Mutating a nanobody against an Escherichia coli HNH endonuclease motif protein

The starting design was a 124-residue nanobody (VHH) directed at an HNH endonuclease signature motif containing protein from Escherichia coli, possibly just one domain of it. Nothing was measured experimentally: all structures and binding effects are computational predictions.

Target: MLTQEELKRVLRYNHETGIFIWIKSVAKRIAVGDVAGNLDPAGYIRIRYKGCLYRAHTLAWLYHYGEFPCMDVDHIDCNKTNNPIANLRLATKHENAT

Starting nanobody: QVQLVESGGGLVQAGGSLRLSCAASERISSSNAMGWFRQAPGKEREFVAAIILRINLTDYADSVKGRFTISRDNNKNTISLQMNSLKPEDTAVYYCAAAERSTLRWSPEYFDHWGQGTQVTVSS

Folding the sequences together gives this model.
Amino acid sequence: MLTQEELKRVLRYNHETGIFIWIKSVAKRIAVGDVAGNLDPAGYIRIRYKGCLYRAHTLAWLYHYGEFPCMDVDHIDCNKTNNPIANLRLATKHENAT
Amino acid sequence: QVQLVESGGGLVQAGGSLRLSCAASERISSSNAMGWFRQAPGKEREFVAAIILRINLTDYADSVKGRFTISRDNNKNTISLQMNSLKPEDTAVYYCAAAERSTLRWSPEYFDHWGQGTQVTVSS
């Protein structure tokens, strides 16, 4: 399982901009300093590492808090690519008065 | 060998709008960054706007924030700069540029390919 320690060895996260940058060349096409990630079909940013695809907002949570989130992470401003930690919250299930 | 060609420049009154386009001779990789720079007479070339295509990240010089919008057109070989609320100080030659690597560095030395420029003149 990917740890915060390992994540910090390969990526740098800027908590104000929400952007990950590679600090290690983890694949042939990745150079140190490259902005990490690609848009997925749902409009989220994904980062591939060691054969796994991670959503960038999930990695932001791990990077900042030290553990994977216990539930889905939601964007406060509803912008799926805006990943500063201050824009992220744990998602609640649909608010239901019943 | 990528060649970039700007179009859409011209003369416009202050407060007006122009839309610049930049066409690339080859398909631009989603790994690239694309940008606009400008140079007024006697001044250094300065950053205006950039887009990282892979994640659709845009950034702007403070002097143009809220007035200019960079976007990729449906054609993958073209980016545009919509310039609204133009001021006389926006008068310059505007250059399209491309970087082979997507970094967050917007200085001209980080861009590998340049167009020949298009003149934008804003009259008072």
């Amino acid at each position: 399982m990917l740890t915060q320690e390992e994540l910090k060895r390969v990526l740098r996260y800027n908590h104000e901009t929400g952007i990950f940058i590679w600090i290690k060349s983890v694949a042939k096409r990745i150079a140190v300093g490259d902005v990490a990630g690609n848009l997925d079909p749902a409009g989220y940013i994904r980062i591939r590492y060691k054969g796994c695809l991670y959503r960038a907002h999930t990695l932001a949570w791990l990077y900042h808090y030290g553990e994977f989130p216990c539930m889905d992470v939601d964007h406060i401003d509803c912008n799926k690519t805006n990943n500063p930690i201050a824009n992220l919250r744990l998602a609640t299930k649909h608010e239901n008065a019943t | 060998q990528v060649q970039l060609v700007e179009s859409g420049g011209g003369l416009v009154q202050a407060g007006g709008s122009l839309r610049l386009s930049c066409a690339a001779s080859e398909r631009i990789s989603s790994s690239n960054a694309m940008g606009w720079f400008r140079q007024a007479p006697g001044k250094e070339r300065e950053f205006v706007a950039a887009i990282i295509l892979r994640i659709n990240l845009t950034d702007y010089a403070d002097s143009v924030k809220g007035r200019f919008t960079i976007s990729r057109d449906n054609n993958k070989n073209t980016i545009s700069l919509q310039m609204n609320s133009l001021k006389p100080e926006d008068t310059a030659v505007y250059y399209c540029a491309a970087a082979e690597r997507s970094t967050l560095r917007w200085s001209p030395e980080y861009f590998d390919h340049w167009g020949q420029g298009t003149q934008v003149t804003v009259s008072s």

Numbering runs sequentially along each chain, without an antibody scheme. The nanobody sat on a target loop around Val35 and the neighboring strands. In CDR2, Ile52 touched target Val35, Ile55 lay against Gly37, Asn38 and Ile45, and Leu57 met Ile19, while Arg54 hydrogen-bonded to the target backbone. In CDR3, Arg101 formed a salt bridge with target Asp34, Ser102 paired its backbone with that of Val35, and Leu104 covered Ile19, Ile21 and Val35.

Each step mutated the incumbent, meaning the best design so far, and was compared with it. All mutations were in the nanobody.

Step 1. R101E and L104G changed two CDR3 residues: the arginine paired with target Asp34, and the leucine covering target Ile19, Ile21 and Val35. The model suggested that these mutations left affinity far lower than before, and the starting design stayed. The variant could not be placed reliably, so its contacts were unknown. Charge repulsion and the loss of a hydrophobic side chain were both plausible causes.

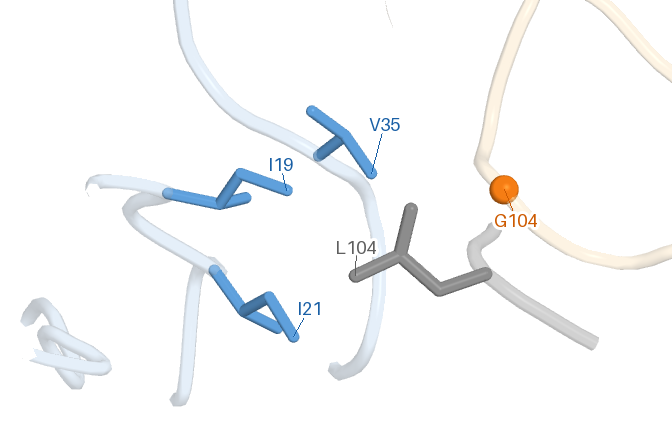
L104G near target Ile19, Ile21 and Val35, with the old side chain gray, the new one orange and target residues blue. In every panel, a dashed line is a polar contact in that particular model; the description keeps to bonds found in a majority of the models.

Step 2. L57Y replaced the CDR2 leucine resting on target Ile19. The variant was predicted to bind better and became the incumbent. Tyr57 touched the same isoleucine, so no new partner explained the gain. Its flat ring may simply have covered that hydrophobic side chain more fully.

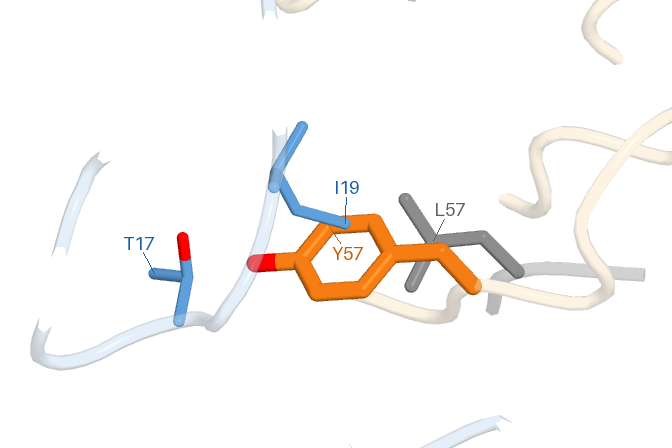
L57Y with target Thr17 and Ile19.

Step 3. E100D and T103R came together in CDR3, where Glu100 had no lasting target contact and Thr103 only grazed target Gly33, Asp34 and Val35. As a result of the pair, predicted affinity was gained, and both were carried forward. Arg103 lay against Gly33 and formed its own salt bridge with Asp34. Asp100 stayed clear of the target, and nanobody Arg54 lost some packing against Gly37. The added charge pairing was the likelier cause, although this step did not separate the mutations.

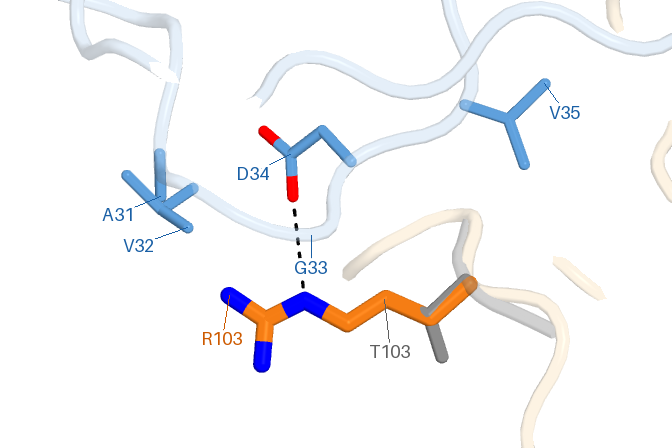
T103R beside the target stretch from Ala31 to Val35.

Step 4. Y110E put an acid in place of a CDR3 tyrosine that had no consistent contact with the target. The computed outcome was a large loss, and the incumbent stood. Glu110 made no lasting contact either, so the interface offered no explanation. Aromatic residues in a nanobody's CDR3 often brace the loop against the framework, and Tyr110 may have done so.

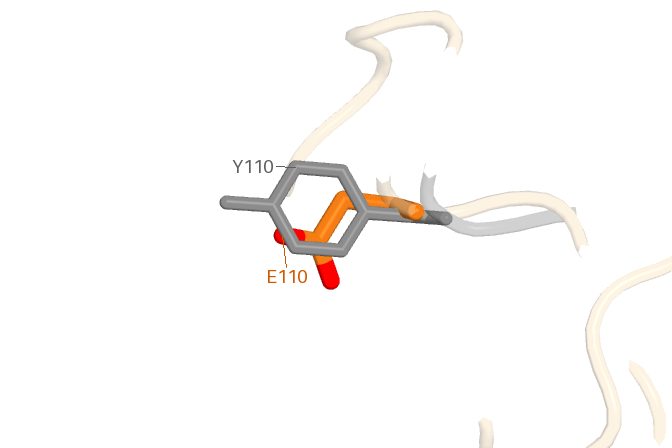
Y110E, with no target residue close enough to be drawn.

Step 5. N32K altered a CDR1 residue without a regular target partner, while I52L altered the CDR2 residue touching target Val35. The predicted binding verdict was neutral, and neither mutation was kept. Lys32 found no partner and Leu52 still met Val35, suggesting that either aliphatic isomer could serve at position 52.

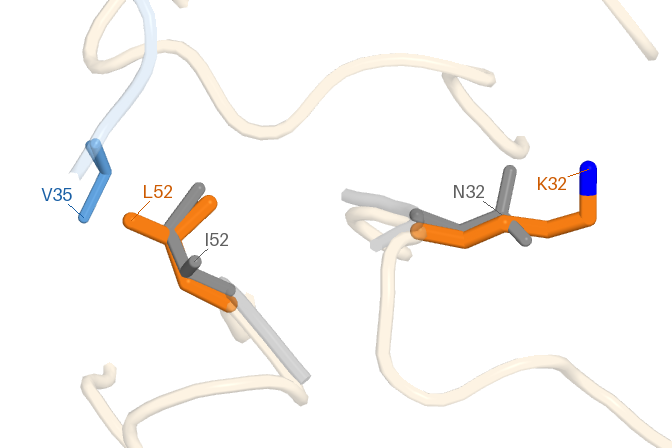
I52L and N32K, with target Val35.

Step 6. I52L, at the contact with target Val35, was now combined with R54N. Arg54 had hydrogen-bonded to the backbone of target Val35 and Gly37, and paired its own backbone with Leu39. Predicted binding rose, and the double mutant became the incumbent. Leu52 and Asn54 preserved all these interactions, so the contacts alone did not explain the gain. A short amide may have held the same bonds at less cost in flexibility than a long arginine. Step 5 pointed toward R54N as the cause, but it was never tested alone.

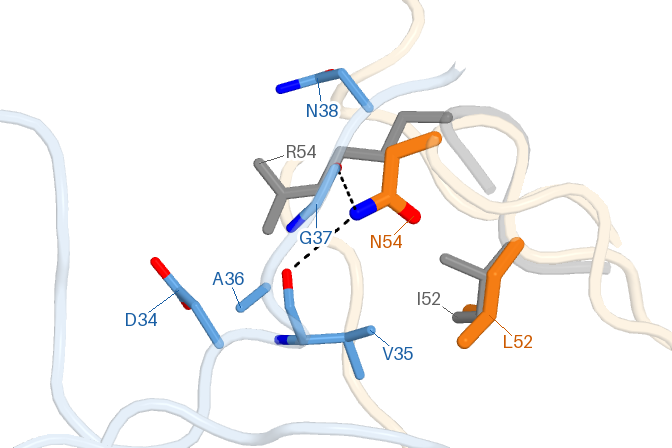
R54N and I52L along the target stretch from Asp34 to Asn38.

Step 7. S102Y enlarged the CDR3 serine whose backbone was hydrogen-bonded to that of target Val35. The model put affinity much lower than before, and the mutation was discarded. Tyr102 leaned on Val35, but the backbone bond vanished, and nanobody Arg103 lost both Gly33 and its salt bridge with Asp34. New contacts from nanobody Asn56 to Leu39 and Tyr57 to Thr17 did not compensate. The ring probably needed more room than the close backbone pairing allowed.

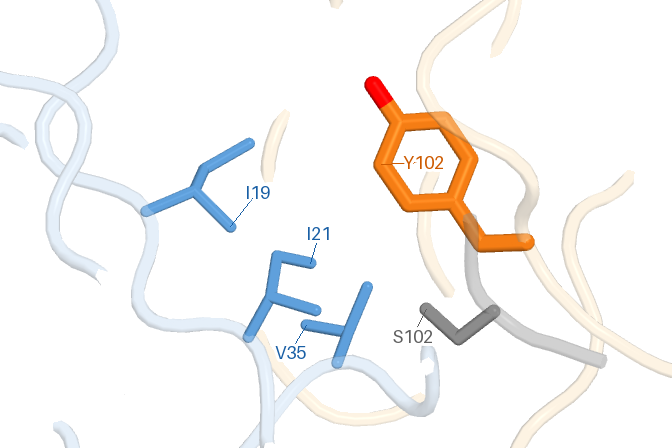
S102Y near target Ile19, Ile21 and Val35, with the old binder laid onto the new pose.

Step 8. R101T and L104F replaced the arginine that lay against and salt-bridged target Asp34, and the leucine then touching target Ile19 and Val35. This variant was predicted to bind far worse and was set aside. Thr101 only brushed Asp34, while Phe104 kept Ile19 but traded Val35 for Thr17. Either the missing charge or the shifted hydrophobic contact could have been responsible.

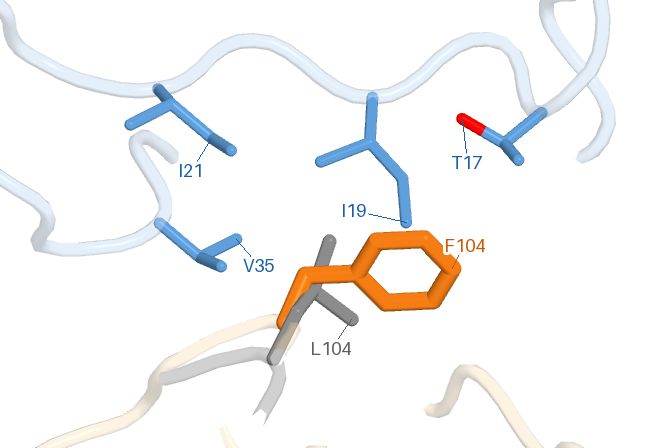
L104F with target Thr17, Ile19, Ile21 and Val35.

Step 9. R101N, on its own, exchanged that same partner of target Asp34 for a neutral amide. Predicted affinity was lost as a result, so Arg101 remained. Asn101 scarcely reached the aspartate and could form no salt bridge. A polar side chain apparently could not stand in for arginine's length and charge.

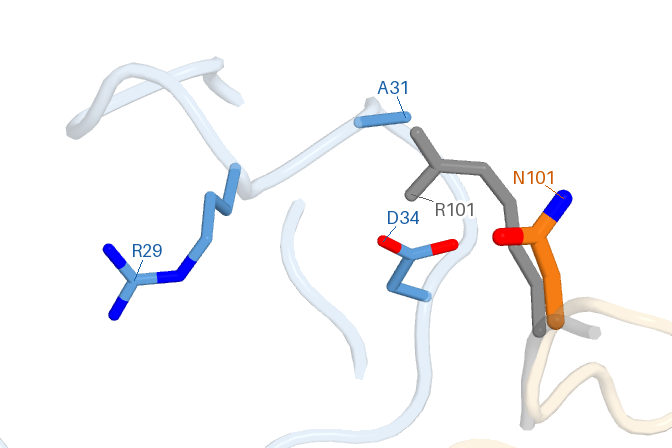
R101N with target Arg29, Ala31 and Asp34.

Step 10. R103Y replaced the other CDR3 arginine, which touched target Gly33 and paired with Asp34. The modelled outcome for target engagement was a loss, leaving the incumbent unchanged. Tyr103 lay against both residues but had no salt bridge. Nanobody Arg101 gained a hydrogen bond to the backbone of target Arg29, while Leu104 slipped off Val35. Covering the loop seemed less useful than matching its charge, which supported the reading of step 3.

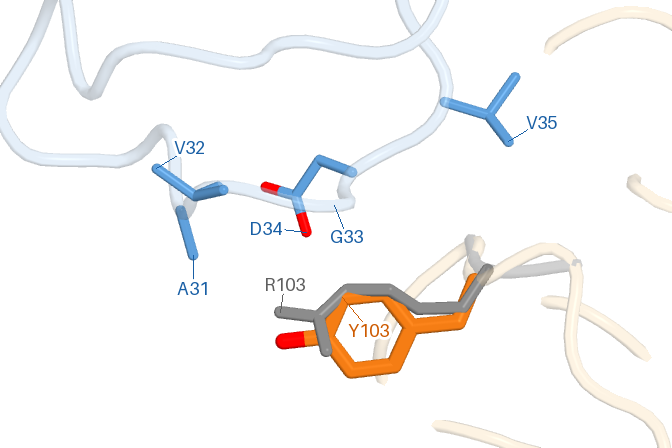
R103Y beside target Ala31 through Val35.

Step 11. I55M changed the CDR2 isoleucine then nestled among target Ile19, Val35, Gly37 and Ile45. The predicted verdict was strongly unfavorable, and Ile55 stayed. Met55 retained only Val35 and Ile45. Nanobody Asn54 also lost its bond to the Val35 backbone and Arg103 left Gly33, although Arg101 gained a bond to the Arg29 backbone. Since both side chains are hydrophobic, shape was the likely issue: compact, branched isoleucine seemed to fill this spot better than flexible methionine.

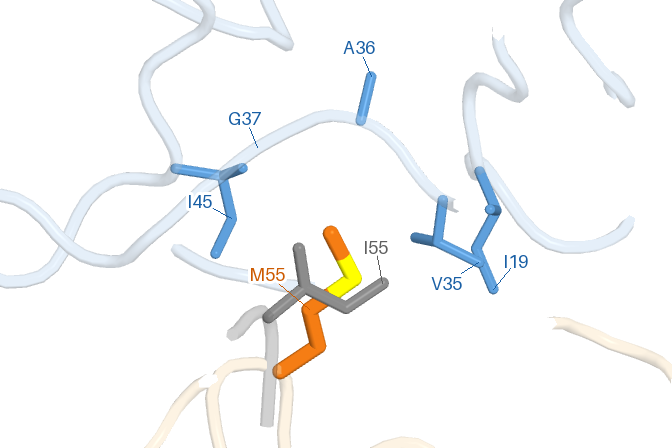
I55M among target Ile19, Val35, Ala36, Gly37 and Ile45.

Step 12. N54Y and Y57L changed the CDR2 asparagine bonded to the target backbone at Val35, Gly37 and Leu39, and the tyrosine on target Ile19. Predicted binding dropped steeply, and neither was retained. The model found no dependable placement from which to read contacts. Y57L undid step 2, but leucine had been tolerated there, so the ring at position 54 may have done more harm. Size alone was an unlikely reason, since arginine had fitted; a rigid ring might not have reached the same backbone groups.

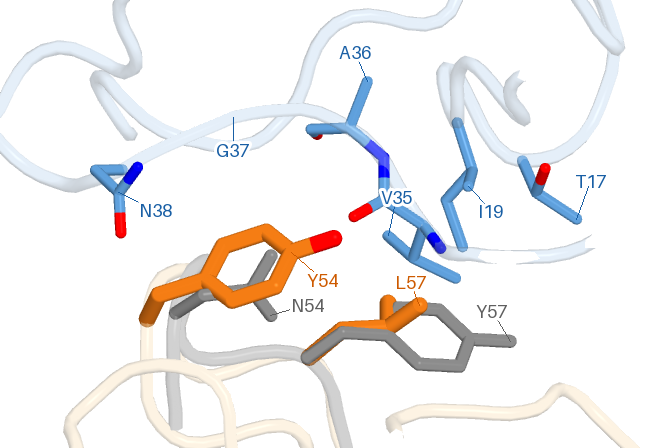
N54Y and Y57L near target Thr17, Ile19 and Val35 through Asn38, with the variant laid onto the earlier design's pose.

Step 13. L53Q altered a CDR2 leucine that just skimmed target Leu39, and R101Q altered the arginine paired with target Asp34. The model suggested far lower affinity, so the incumbent held. Gln53 still skimmed Leu39, Gln101 had no persistent contact, and nanobody Asn54 lost its bond to the Val35 backbone. The missing salt bridge fitted step 9, though L53Q may have added to the loss.

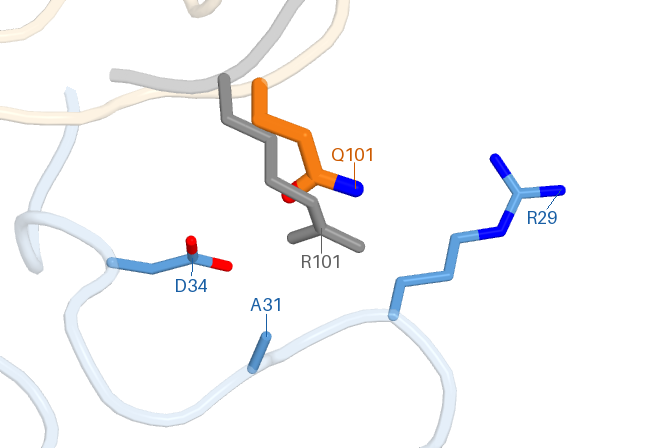
R101Q with target Arg29, Ala31 and Asp34.

Step 14. S30T changed a CDR1 serine in faint contact with target Asn38, and L52Y changed the CDR2 leucine on target Val35. The variant was expected to bind much worse and was not kept. Thr30 behaved like the serine, whereas Tyr52 no longer held Val35, which nanobody Ser102 now leaned on. A ring probably fitted poorly where isoleucine and leucine had both served, although L52Y was not isolated.

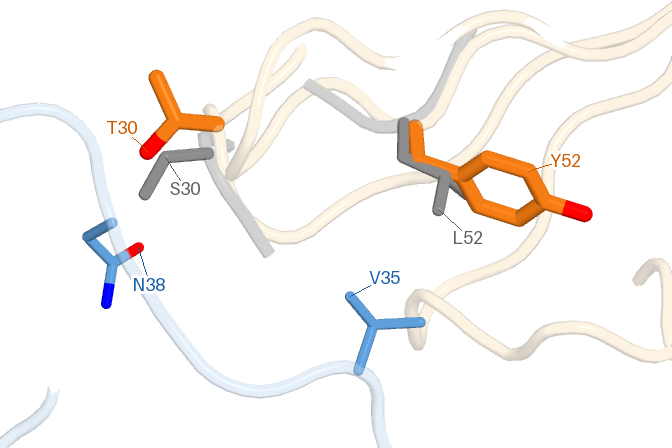
L52Y and S30T with target Val35 and Asn38.

Step 15. R101E, this time alone, reversed the charge of the residue salt-bridged to target Asp34. Much of the predicted affinity was lost, and the mutation was dropped. Glu101 placed its negative charge close to the aspartate, and nanobody Leu104 lost Val35, while Asn56 picked up Leu39. Repulsion on top of a missing salt bridge would explain why this fared worse than R101N.

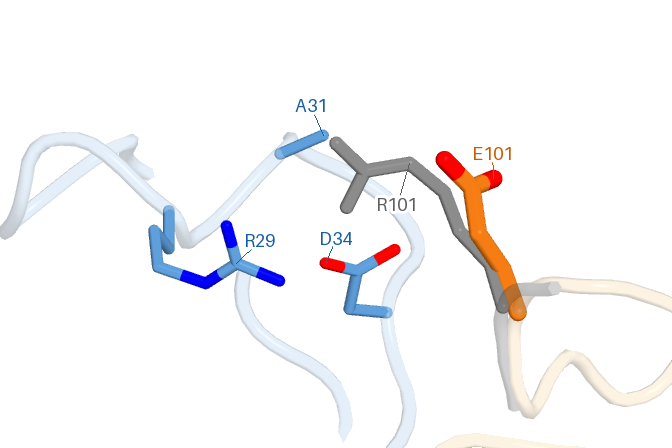
R101E with target Arg29, Ala31 and Asp34.

Step 16. L104M replaced the CDR3 leucine touching target Ile19 and Val35. The computed outcome was essentially no change, so Leu104 stayed. Met104 kept both contacts, suggesting that this position was less particular about aliphatic shape than position 55.

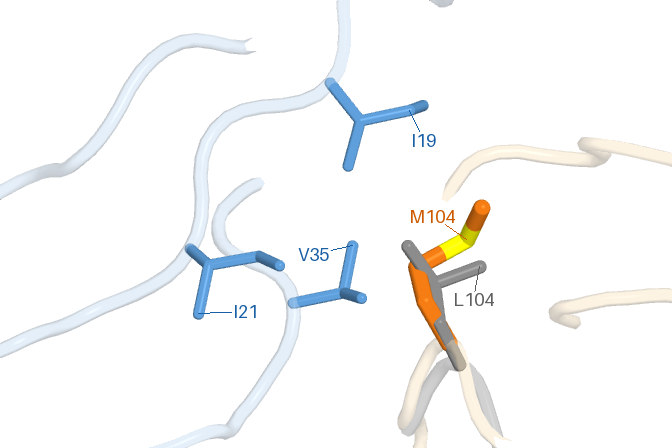
L104M with target Ile19, Ile21 and Val35.

The best design was the one from step 6, carrying I52L, R54N, L57Y, E100D and T103R. It was predicted to bind far better than the start, with a confidently modelled interface.

Final nanobody: QVQLVESGGGLVQAGGSLRLSCAASERISSSNAMGWFRQAPGKEREFVAAILLNINYTDYADSVKGRFTISRDNNKNTISLQMNSLKPEDTAVYYCAAADRSRLRWSPEYFDHWGQGTQVTVSS

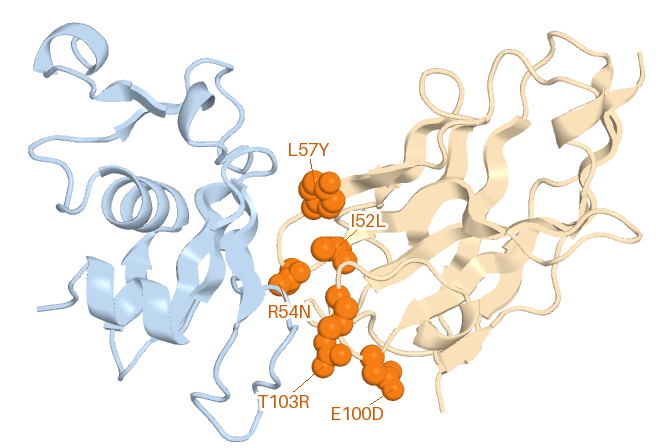
The whole final complex, with the target pale blue, the binder pale orange and side chains that differ from the start as orange spheres.

Against this target, the predictions favor positive charge at Asp34, supplied by nanobody Arg101 and Arg103. They also favor close hydrogen bonding to the target backbone at Val35, Gly37 and Leu39, through a compact Asn54 and a small Ser102. The hydrophobic surface of target Ile19, Val35 and Ile45 is best met by leucine or isoleucine at nanobody position 52, isoleucine at 55, tyrosine at 57, and leucine or methionine at 104.

The predictions argue against neutral or acidic residues at 101, tyrosine at 102 or 103, methionine at 55, and replacing Tyr110 with an acid, even though it lies off the interface. Aromatic rings at 52, 54 and 104 and glycine at 104 also look risky, but each was seen only alongside another mutation.